The target is the Slr1913 protein.

Target sequence: MSSPKSKAITVRPTPPLSPRLAAEEKFKQEKLHDTELLLQDMFIREEATVKLIFDSLYDIGAINIINKKFPFPPLNRFLKSIVGVPKPIAKILLFRWFVANCPSLLTNWLHSKVRFK

Starting binder: NDAFLNKLIAHAKQSPSAVIVMTLMVGMGMDMTEEEISRLRNSPDDSEEKKEDIAALEMFLDLLQKSQAKLQAN

Structure prediction before any mutation:
């Protein structure tokens, strides 16, 4: 037996401690999500900047060093999946991977550096 | 590696949002690189491969640190 749970909208200026902690966590998660969307939009608008960084890292051999020496599993798995793809295509796929994955990674990293309000 | 820094600064002059993107990517990259160097140094392994890995990561960290300094000076 199930009941509807989304019908009650309650706004309280000073909730008890437990509900206050839940409300603070919800507000924090909403701000983290807003930050993630902002970063995603900014990376899409700055596609040339992101691709320039990738080109530069590729040219100095840093992509190979990162894949072999730097244990970052989401990136390592992705780089393995595009082995053998020509460089121009690989850069497009890497940008798409970046836009899909890195806004949340950067948001979480920023959260670990500073508190969001 | 001077070529990387020159490209970074030339592109940063084009827009404030490019500076923000570069700063975020460099900042996160520096933290991740420092953490990996620390992890390797705390490993009981004393192989030549470990020493080479740390040296490569320290060179990459130095590049990231110089990039951050140039972005902040802009």
């Amino acid at each position: 037996m199930s009941s509807p749970k989304s019908k009650a909208i309650t706004v309280r200026p000073t909730p008890p401690l437990s509900p206050r902690l839940a409300a603070e966590e919800k507000f924090k998660q909403e701000k983290l999500h807003d930050t993630e969307l902002l970063l995603q939009d900014m990376f899409i608008r700055e596609e040339a900047t992101v691709k320039l960084i990738f080109d530069s890292l590729y040219d100095i051999g840093a992509i190979n060093i990162i894949n072999k020496k730097f244990p970052f599993p989401p990136l390592n798995r992705f780089l393995k999946s595009i082995v053998g793809v020509p460089k121009p295509i690989a850069k497009i796929l890497l940008f798409r991977w970046f836009v899909a994955n890195c806004p949340s990674l950067l948001t979480n990293w920023l959260h670990s550096k500073v508190r969001f309000k | 590696n001077d070529a990387f820094l020159n490209k970074l600064i030339a592109h940063a002059k084009q827009s404030p949002s490019a500076v923000i993107v570069m700063t975020l990517m460099v900042g996160m990259g520096m933290d991740m690189t420092e953490e990996e160097i620390s992890r390797l140094r705390n490993s009981p392994d004393d192989s030549e491969e470990k020493k080479e890995d740390i040296a490569a990561l320290e060179m990459f960290l130095d590049l990231l640190q110089k990039s951050q300094a140039k972005l902040q000076a802009n």

Every structure and outcome here is a computational prediction, with no experiment to confirm it.

## Asp53Glu/Leu63Phe

Honestly, Asp53Glu/Leu63Phe looks like a step backward in predicted binding, so the starting design remains the incumbent. Binder Asp53 forms a salt bridge with target Lys69, while Leu63 grazes target Ile60. Glutamate keeps the charge on a longer arm, but the variant cannot be placed reliably, leaving the loss unexplained.

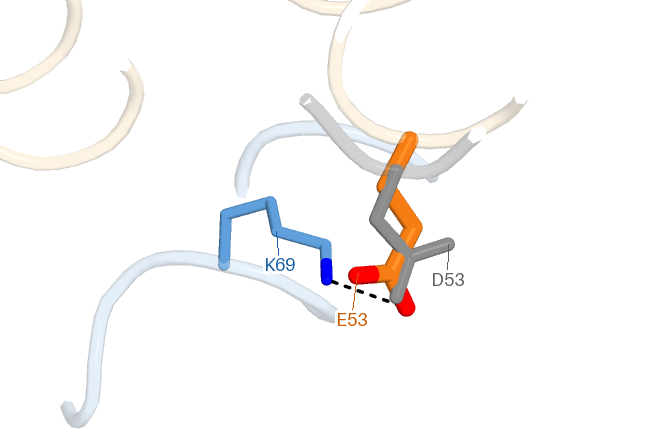
Asp53Glu beside target Lys69, with the old side chain gray, the new one orange and the target blue. In every panel, a dashed line is a polar contact in that particular model; the discussion ignores those that don't recur across predictions.

## Phe4Ile/Ser17Arg

Under Phe4Ile/Ser17Arg, predicted affinity moves upward, and this variant becomes the incumbent. Binder Ser17 only rests against target Glu46, whereas arginine forms a salt bridge with it and reaches target Met42 and Arg45. That pairing plausibly outweighs the like charge of Arg45. Binder position 4 keeps target Ser56 and trades Leu57 for Ile60, so either replacement could be responsible.

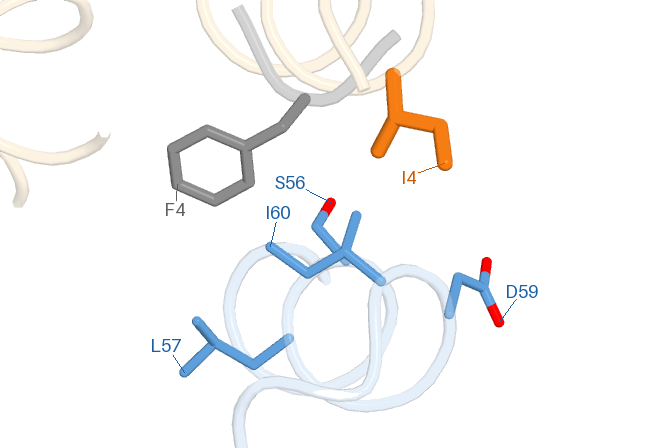
Phe4Ile near target Ser56, Leu57, Asp59 and Ile60.

## Ile4Met/Thr33Val

For Ile4Met/Thr33Val, modelled binding shows a loss relative to the incumbent. Methionine meets target Ser56 and Ile60 as isoleucine does, and binder position 33 still just brushes target Phe70. Binder Asn1 loses target Ile60, but otherwise the contacts explain little.

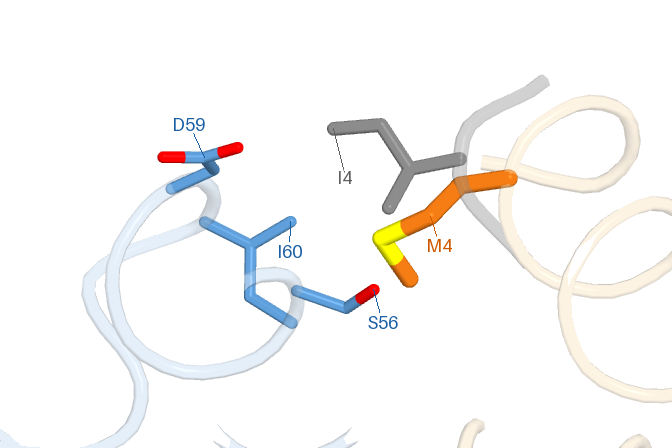
Ile4Met near target Ser56, Asp59 and Ile60.

## Asn1Ser/Val21Leu

Asn1Ser/Val21Leu looks like a large improvement in predicted binding, and both replacements carry forward. Binder Ser1 mostly lets go of target Ile60, while Leu21 keeps valine's target partners, Met42, Phe43 and Glu46. Nearby, binder Met25 shifts from target Ile53 to Leu106. Leucine's extra carbon may fill this largely hydrophobic patch better, though its effect is not isolated.

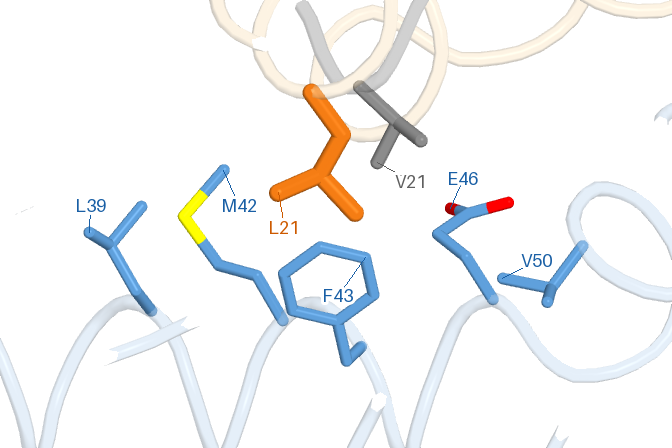
Val21Leu among target Leu39, Met42, Phe43 and Glu46.

## Leu21Val/Met22Phe

With Leu21Val/Met22Phe, expected affinity drops sharply. Both binder positions keep their partners, with Phe22 lying against target Ile53, but binder Met25 swings back from target Leu106 to Ile53. The reversal fits a preference for leucine at 21, although the bulkier ring at 22 could also hurt.

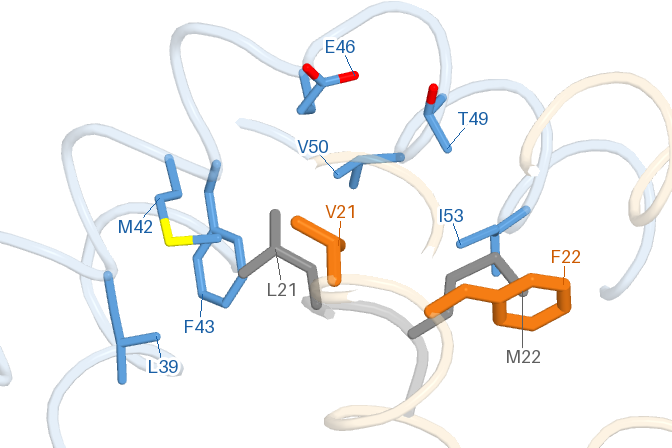
Leu21Val/Met22Phe near target Met42, Phe43, Glu46 and Ile53.

## Glu36Arg/Asp53Leu/Leu57Glu

Computed binding for Glu36Arg/Asp53Leu/Leu57Glu comes out below the incumbent's. Leucine cannot keep binder Asp53's salt bridge to target Lys69, and glutamate at 57 gives up packing against target Lys69 and Phe70. Binder position 36 moves from target Pro71 to Phe70. Losing both charge pairing and nonpolar cover around that lysine is a plausible cost.

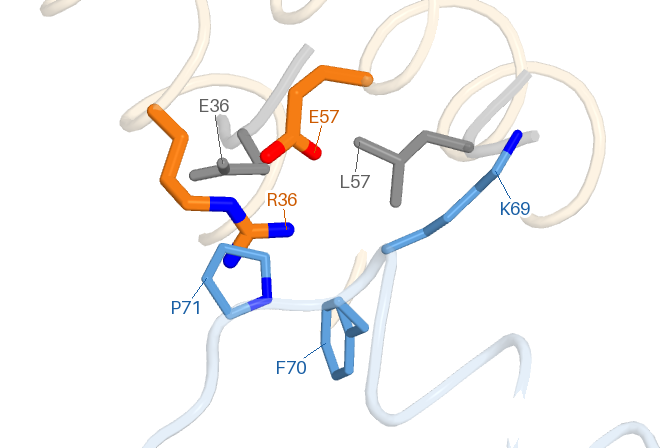
Glu36Arg and Leu57Glu beside target Lys69, Phe70 and Pro71.

## Leu24Lys/Asp31Ile

Frankly, Leu24Lys/Asp31Ile looks like a big step backward in the prediction. In the incumbent, Leu24 sits against target Leu106 and Leu110, while Asp31 hydrogen-bonds to target Trp109 and pairs with Lys113. No dependable pose emerges for the variant, but the chemistry suggests two mismatches: a charge among leucines, and a hydrocarbon where polar partners need an acceptor.

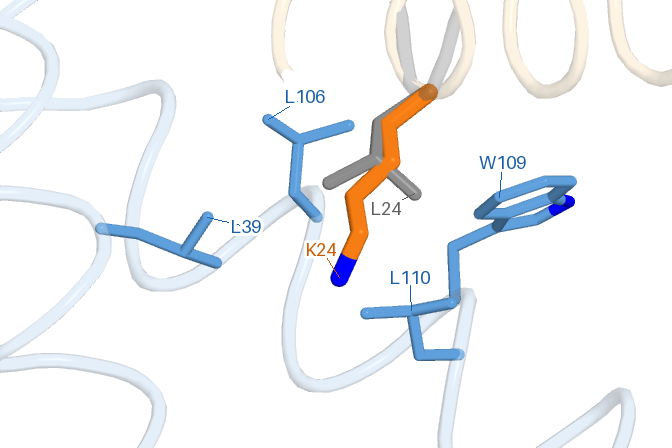
Leu24Lys laid onto the incumbent's pose, near target Leu39, Leu106, Trp109 and Leu110.

## Asp31Pro/Phe60Met

Under Asp31Pro/Phe60Met, modelled affinity falls a long way. Binder Pro31 loses aspartate's links to target Trp109 and Lys113 and, lacking a backbone NH, may distort the second helix. Binder Met60 keeps target Ile66 and adds Ala62, but the binder's Leu21 slips off target Met42 and Glu46, suggesting a wider disturbance.

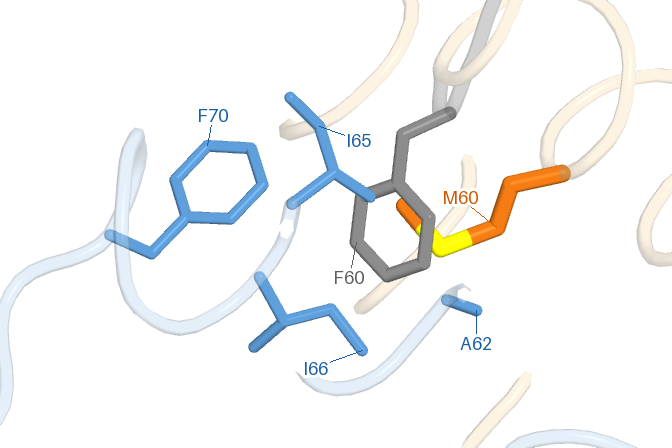
Phe60Met near target Ala62, Ile65, Ile66 and Phe70.

## Ser15Asn/Ala18Leu

For Ser15Asn/Ala18Leu, the predicted result is weaker binding than the incumbent's. In the binder's loop, Asn15 preserves the hydrogen bond to target Glu46, and Leu18 touches target Glu46 and Thr49 just as alanine does. However, binder His11 loses target Thr49, and binder Leu8 loses target Leu52. The larger side chains may be nudging the first helix away.

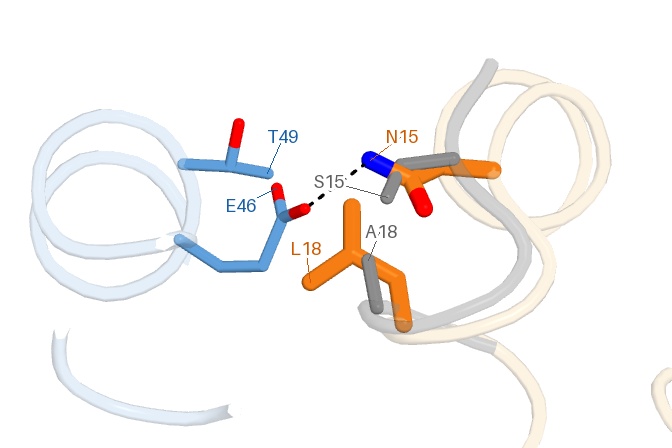
Ser15Asn/Ala18Leu beside target Glu46 and Thr49.

## Met25Phe/Phe60Ile/Leu63Trp

Met25Phe/Phe60Ile/Leu63Trp looks like an improvement in computed binding and takes over as the incumbent. Binder Phe25 keeps target Phe98 and exchanges Phe43 and Leu106 for Ile53. On the third helix, binder Ile60 adds target Ala62 and Ile65 to the existing Ile66 contact.

Where binder Leu63 meets only target Ile60, tryptophan also covers target Ser56 and Leu57 and hydrogen-bonds to the serine. A broad ring with a polar NH seems suited to that mixed surface, but the gain belongs to the three replacements together.

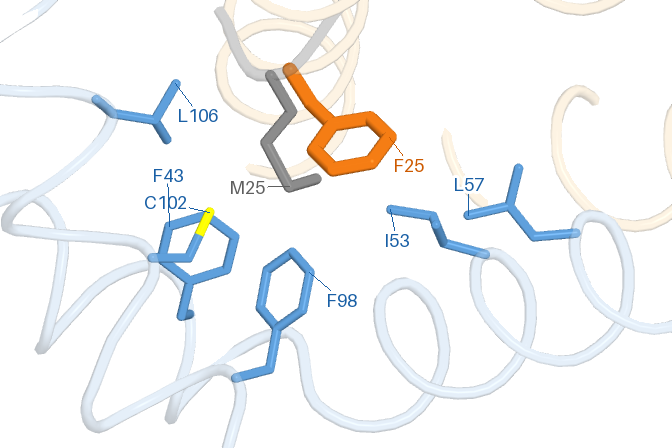
Met25Phe among target Phe43, Ile53, Phe98 and Leu106.

## Leu5Tyr/Phe25Tyr

With Leu5Tyr/Phe25Tyr, predicted affinity moves steeply downward. Binder Leu5 only skims target Ser56, whereas Phe25 nestles against target Ile53 and Phe98. Burying a hydroxyl there could be costly, but the variant's placement is uncertain and the tyrosine at 5 may share the blame.

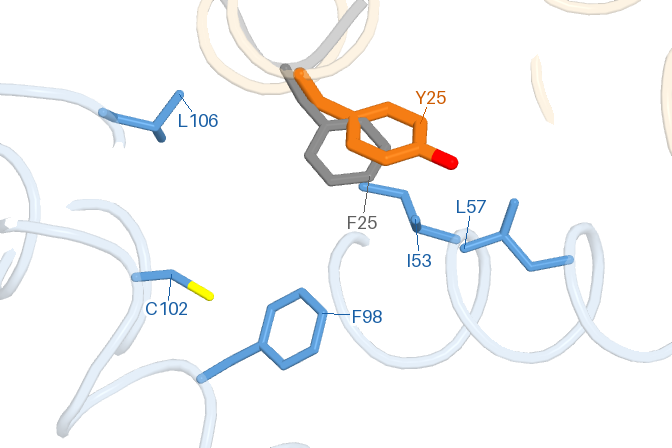
Phe25Tyr among target Ile53, Leu57, Phe98 and Cys102.

## Ile4Glu/Gly27Met/Trp63Phe

Modelled binding for Ile4Glu/Gly27Met/Trp63Phe shows a heavy loss against the incumbent. Binder Ile4 lies along target Asp55, Ser56 and Asp59, while glutamate hardly reaches the serine, perhaps repelled by the aspartates. Binder Phe63 retains tryptophan's packing partners but cannot hydrogen-bond to target Ser56. Binder Met27 packs more fully than glycine against target Trp109, without rescuing the variant.

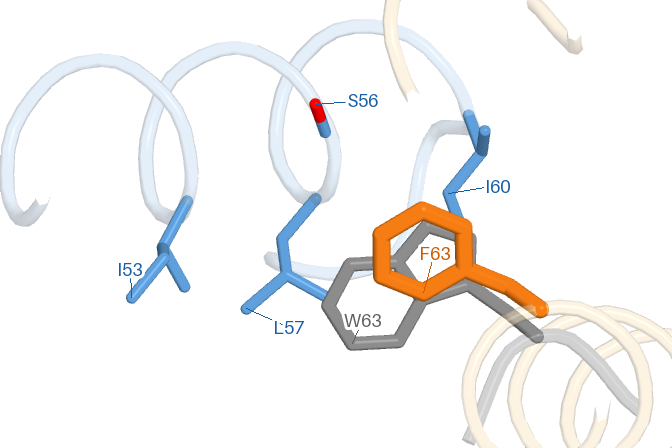
Trp63Phe near target Ile53, Ser56, Leu57 and Ile60.

## Ala12Glu/Ile60Leu

Honestly, Ala12Glu/Ile60Leu looks like a setback for predicted binding. Binder position 12 gives up a marginal contact with target Thr49. Binder Leu60 holds target Ala62 and Ile66 but loses Ile65, so isoleucine's branching may fit better. Binder His11 also changes partners, which leaves the cause open.

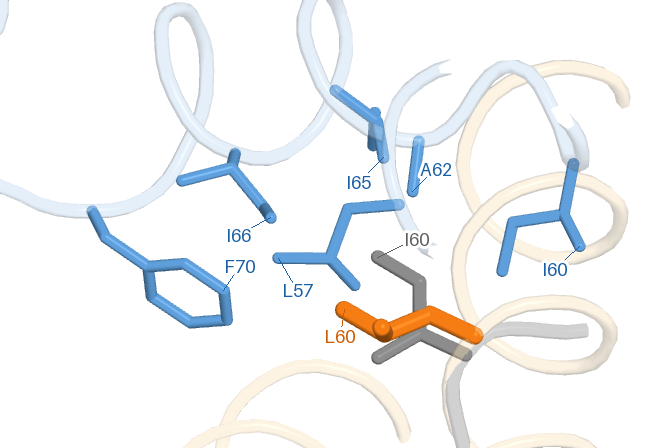
Binder Ile60Leu near target Ala62, Ile65 and Ile66.

## Met28Gln/Leu40Tyr/Ile60Gln

Under Met28Gln/Leu40Tyr/Ile60Gln, expected affinity plunges. The incumbent's Met28 lies against target Leu105, Leu106 and Trp109, its Leu40 against target Lys69, and its Ile60 against target Ala62, Ile65 and Ile66. The variant has no trustworthy pose, but placing polar amides on two greasy patches is a likely penalty.

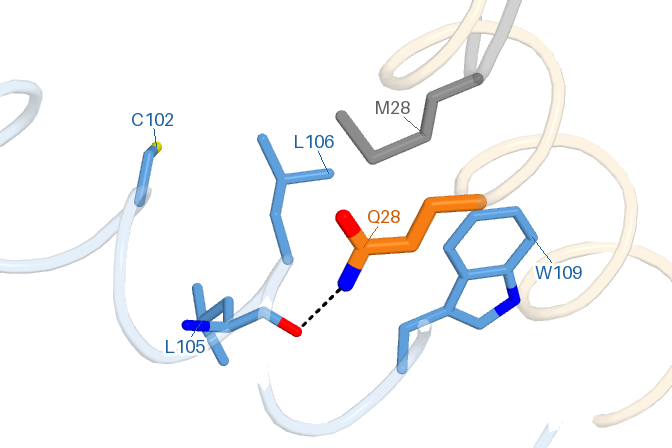
Met28Gln among target Cys102, Leu105, Leu106 and Trp109.

## Leu5Tyr/Leu21Val/Ala56Glu

For Leu5Tyr/Leu21Val/Ala56Glu, computed binding lands far below the incumbent's. Binder Val21 trades target Met42 for Thr49, Tyr5 finds no stable partner, and Glu56 puts a charge where alanine meets target Ile65. Shortening binder Leu21 again accompanies a large loss, though the other replacements may contribute.

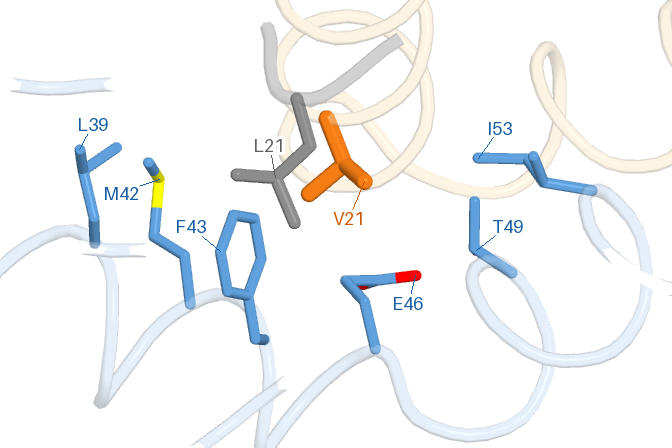
Leu21Val among target Met42, Phe43, Glu46 and Thr49.

## Leu5Tyr/Glu49Trp/Asp53Met

Leu5Tyr/Glu49Trp/Asp53Met looks like a major step backward in predicted affinity. Binder Glu49 pairs with target Lys68, and Asp53 with target Lys68 and Lys69. The neutral replacements erase those salt bridges: Met53 merely leans on Lys69, while Trp49 and Tyr5 make no lasting target contact. Lost charge pairing is a reasonable explanation, though every variant carrying Tyr5 fares badly.

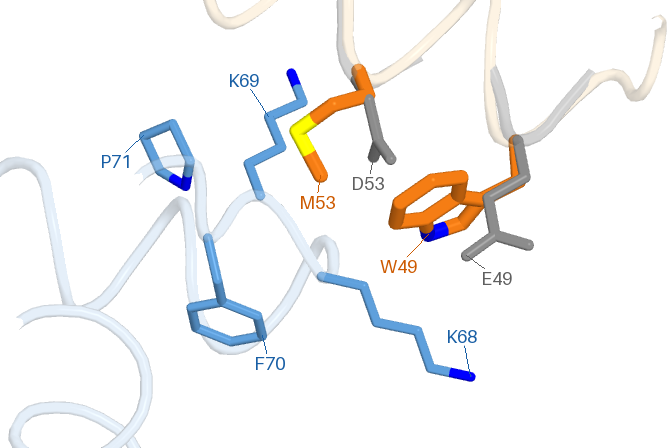
Asp53Met and Glu49Trp near target Lys68 and Lys69, with the old binder laid onto the new pose.

## What the predictions favor

The best design overall is the Met25Phe/Phe60Ile/Leu63Trp variant, which also carries Phe4Ile/Ser17Arg and Asn1Ser/Val21Leu. It is predicted to bind far better than the start, with a confidently modelled interface.

Final binder: SDAILNKLIAHAKQSPRAVILMTLFVGMGMDMTEEEISRLRNSPDDSEEKKEDIAALEMILDWLQKSQAKLQAN

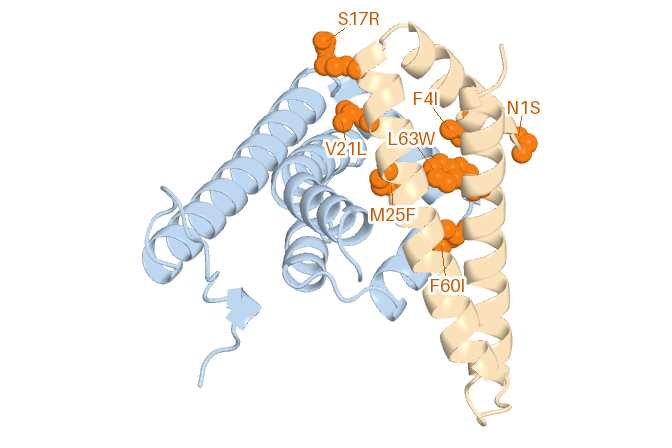
The final complex, with the target pale blue, the binder pale orange and side chains that differ from the start as orange spheres.

The predictions favor a hydrophobic stripe along the binder's second helix: Leu21 against target Met42 and Phe43, Leu24 against Leu110, Phe25 against Ile53 and Phe98, and Met28 against Leu105, Leu106 and Trp109. On the flanking helices, they favor isoleucine at binder positions 4 and 60, and a tryptophan at 63 that can both pack and hydrogen-bond.

Around that core, they favor complementary charges: binder Arg17 for target Glu46, binder Asp31 for target Lys113, and binder Glu49 and Asp53 for the target's Lys68 and Lys69 patch. Small residues appear preferable at binder positions 15 and 18.

They disfavor polar or charged groups in the hydrophobic stripe or at binder position 60, an acid at 4, valine at 21, tyrosine at 5, and removal of the salt-bridging acids. Since every variant combines replacements, each single-position preference remains an inference.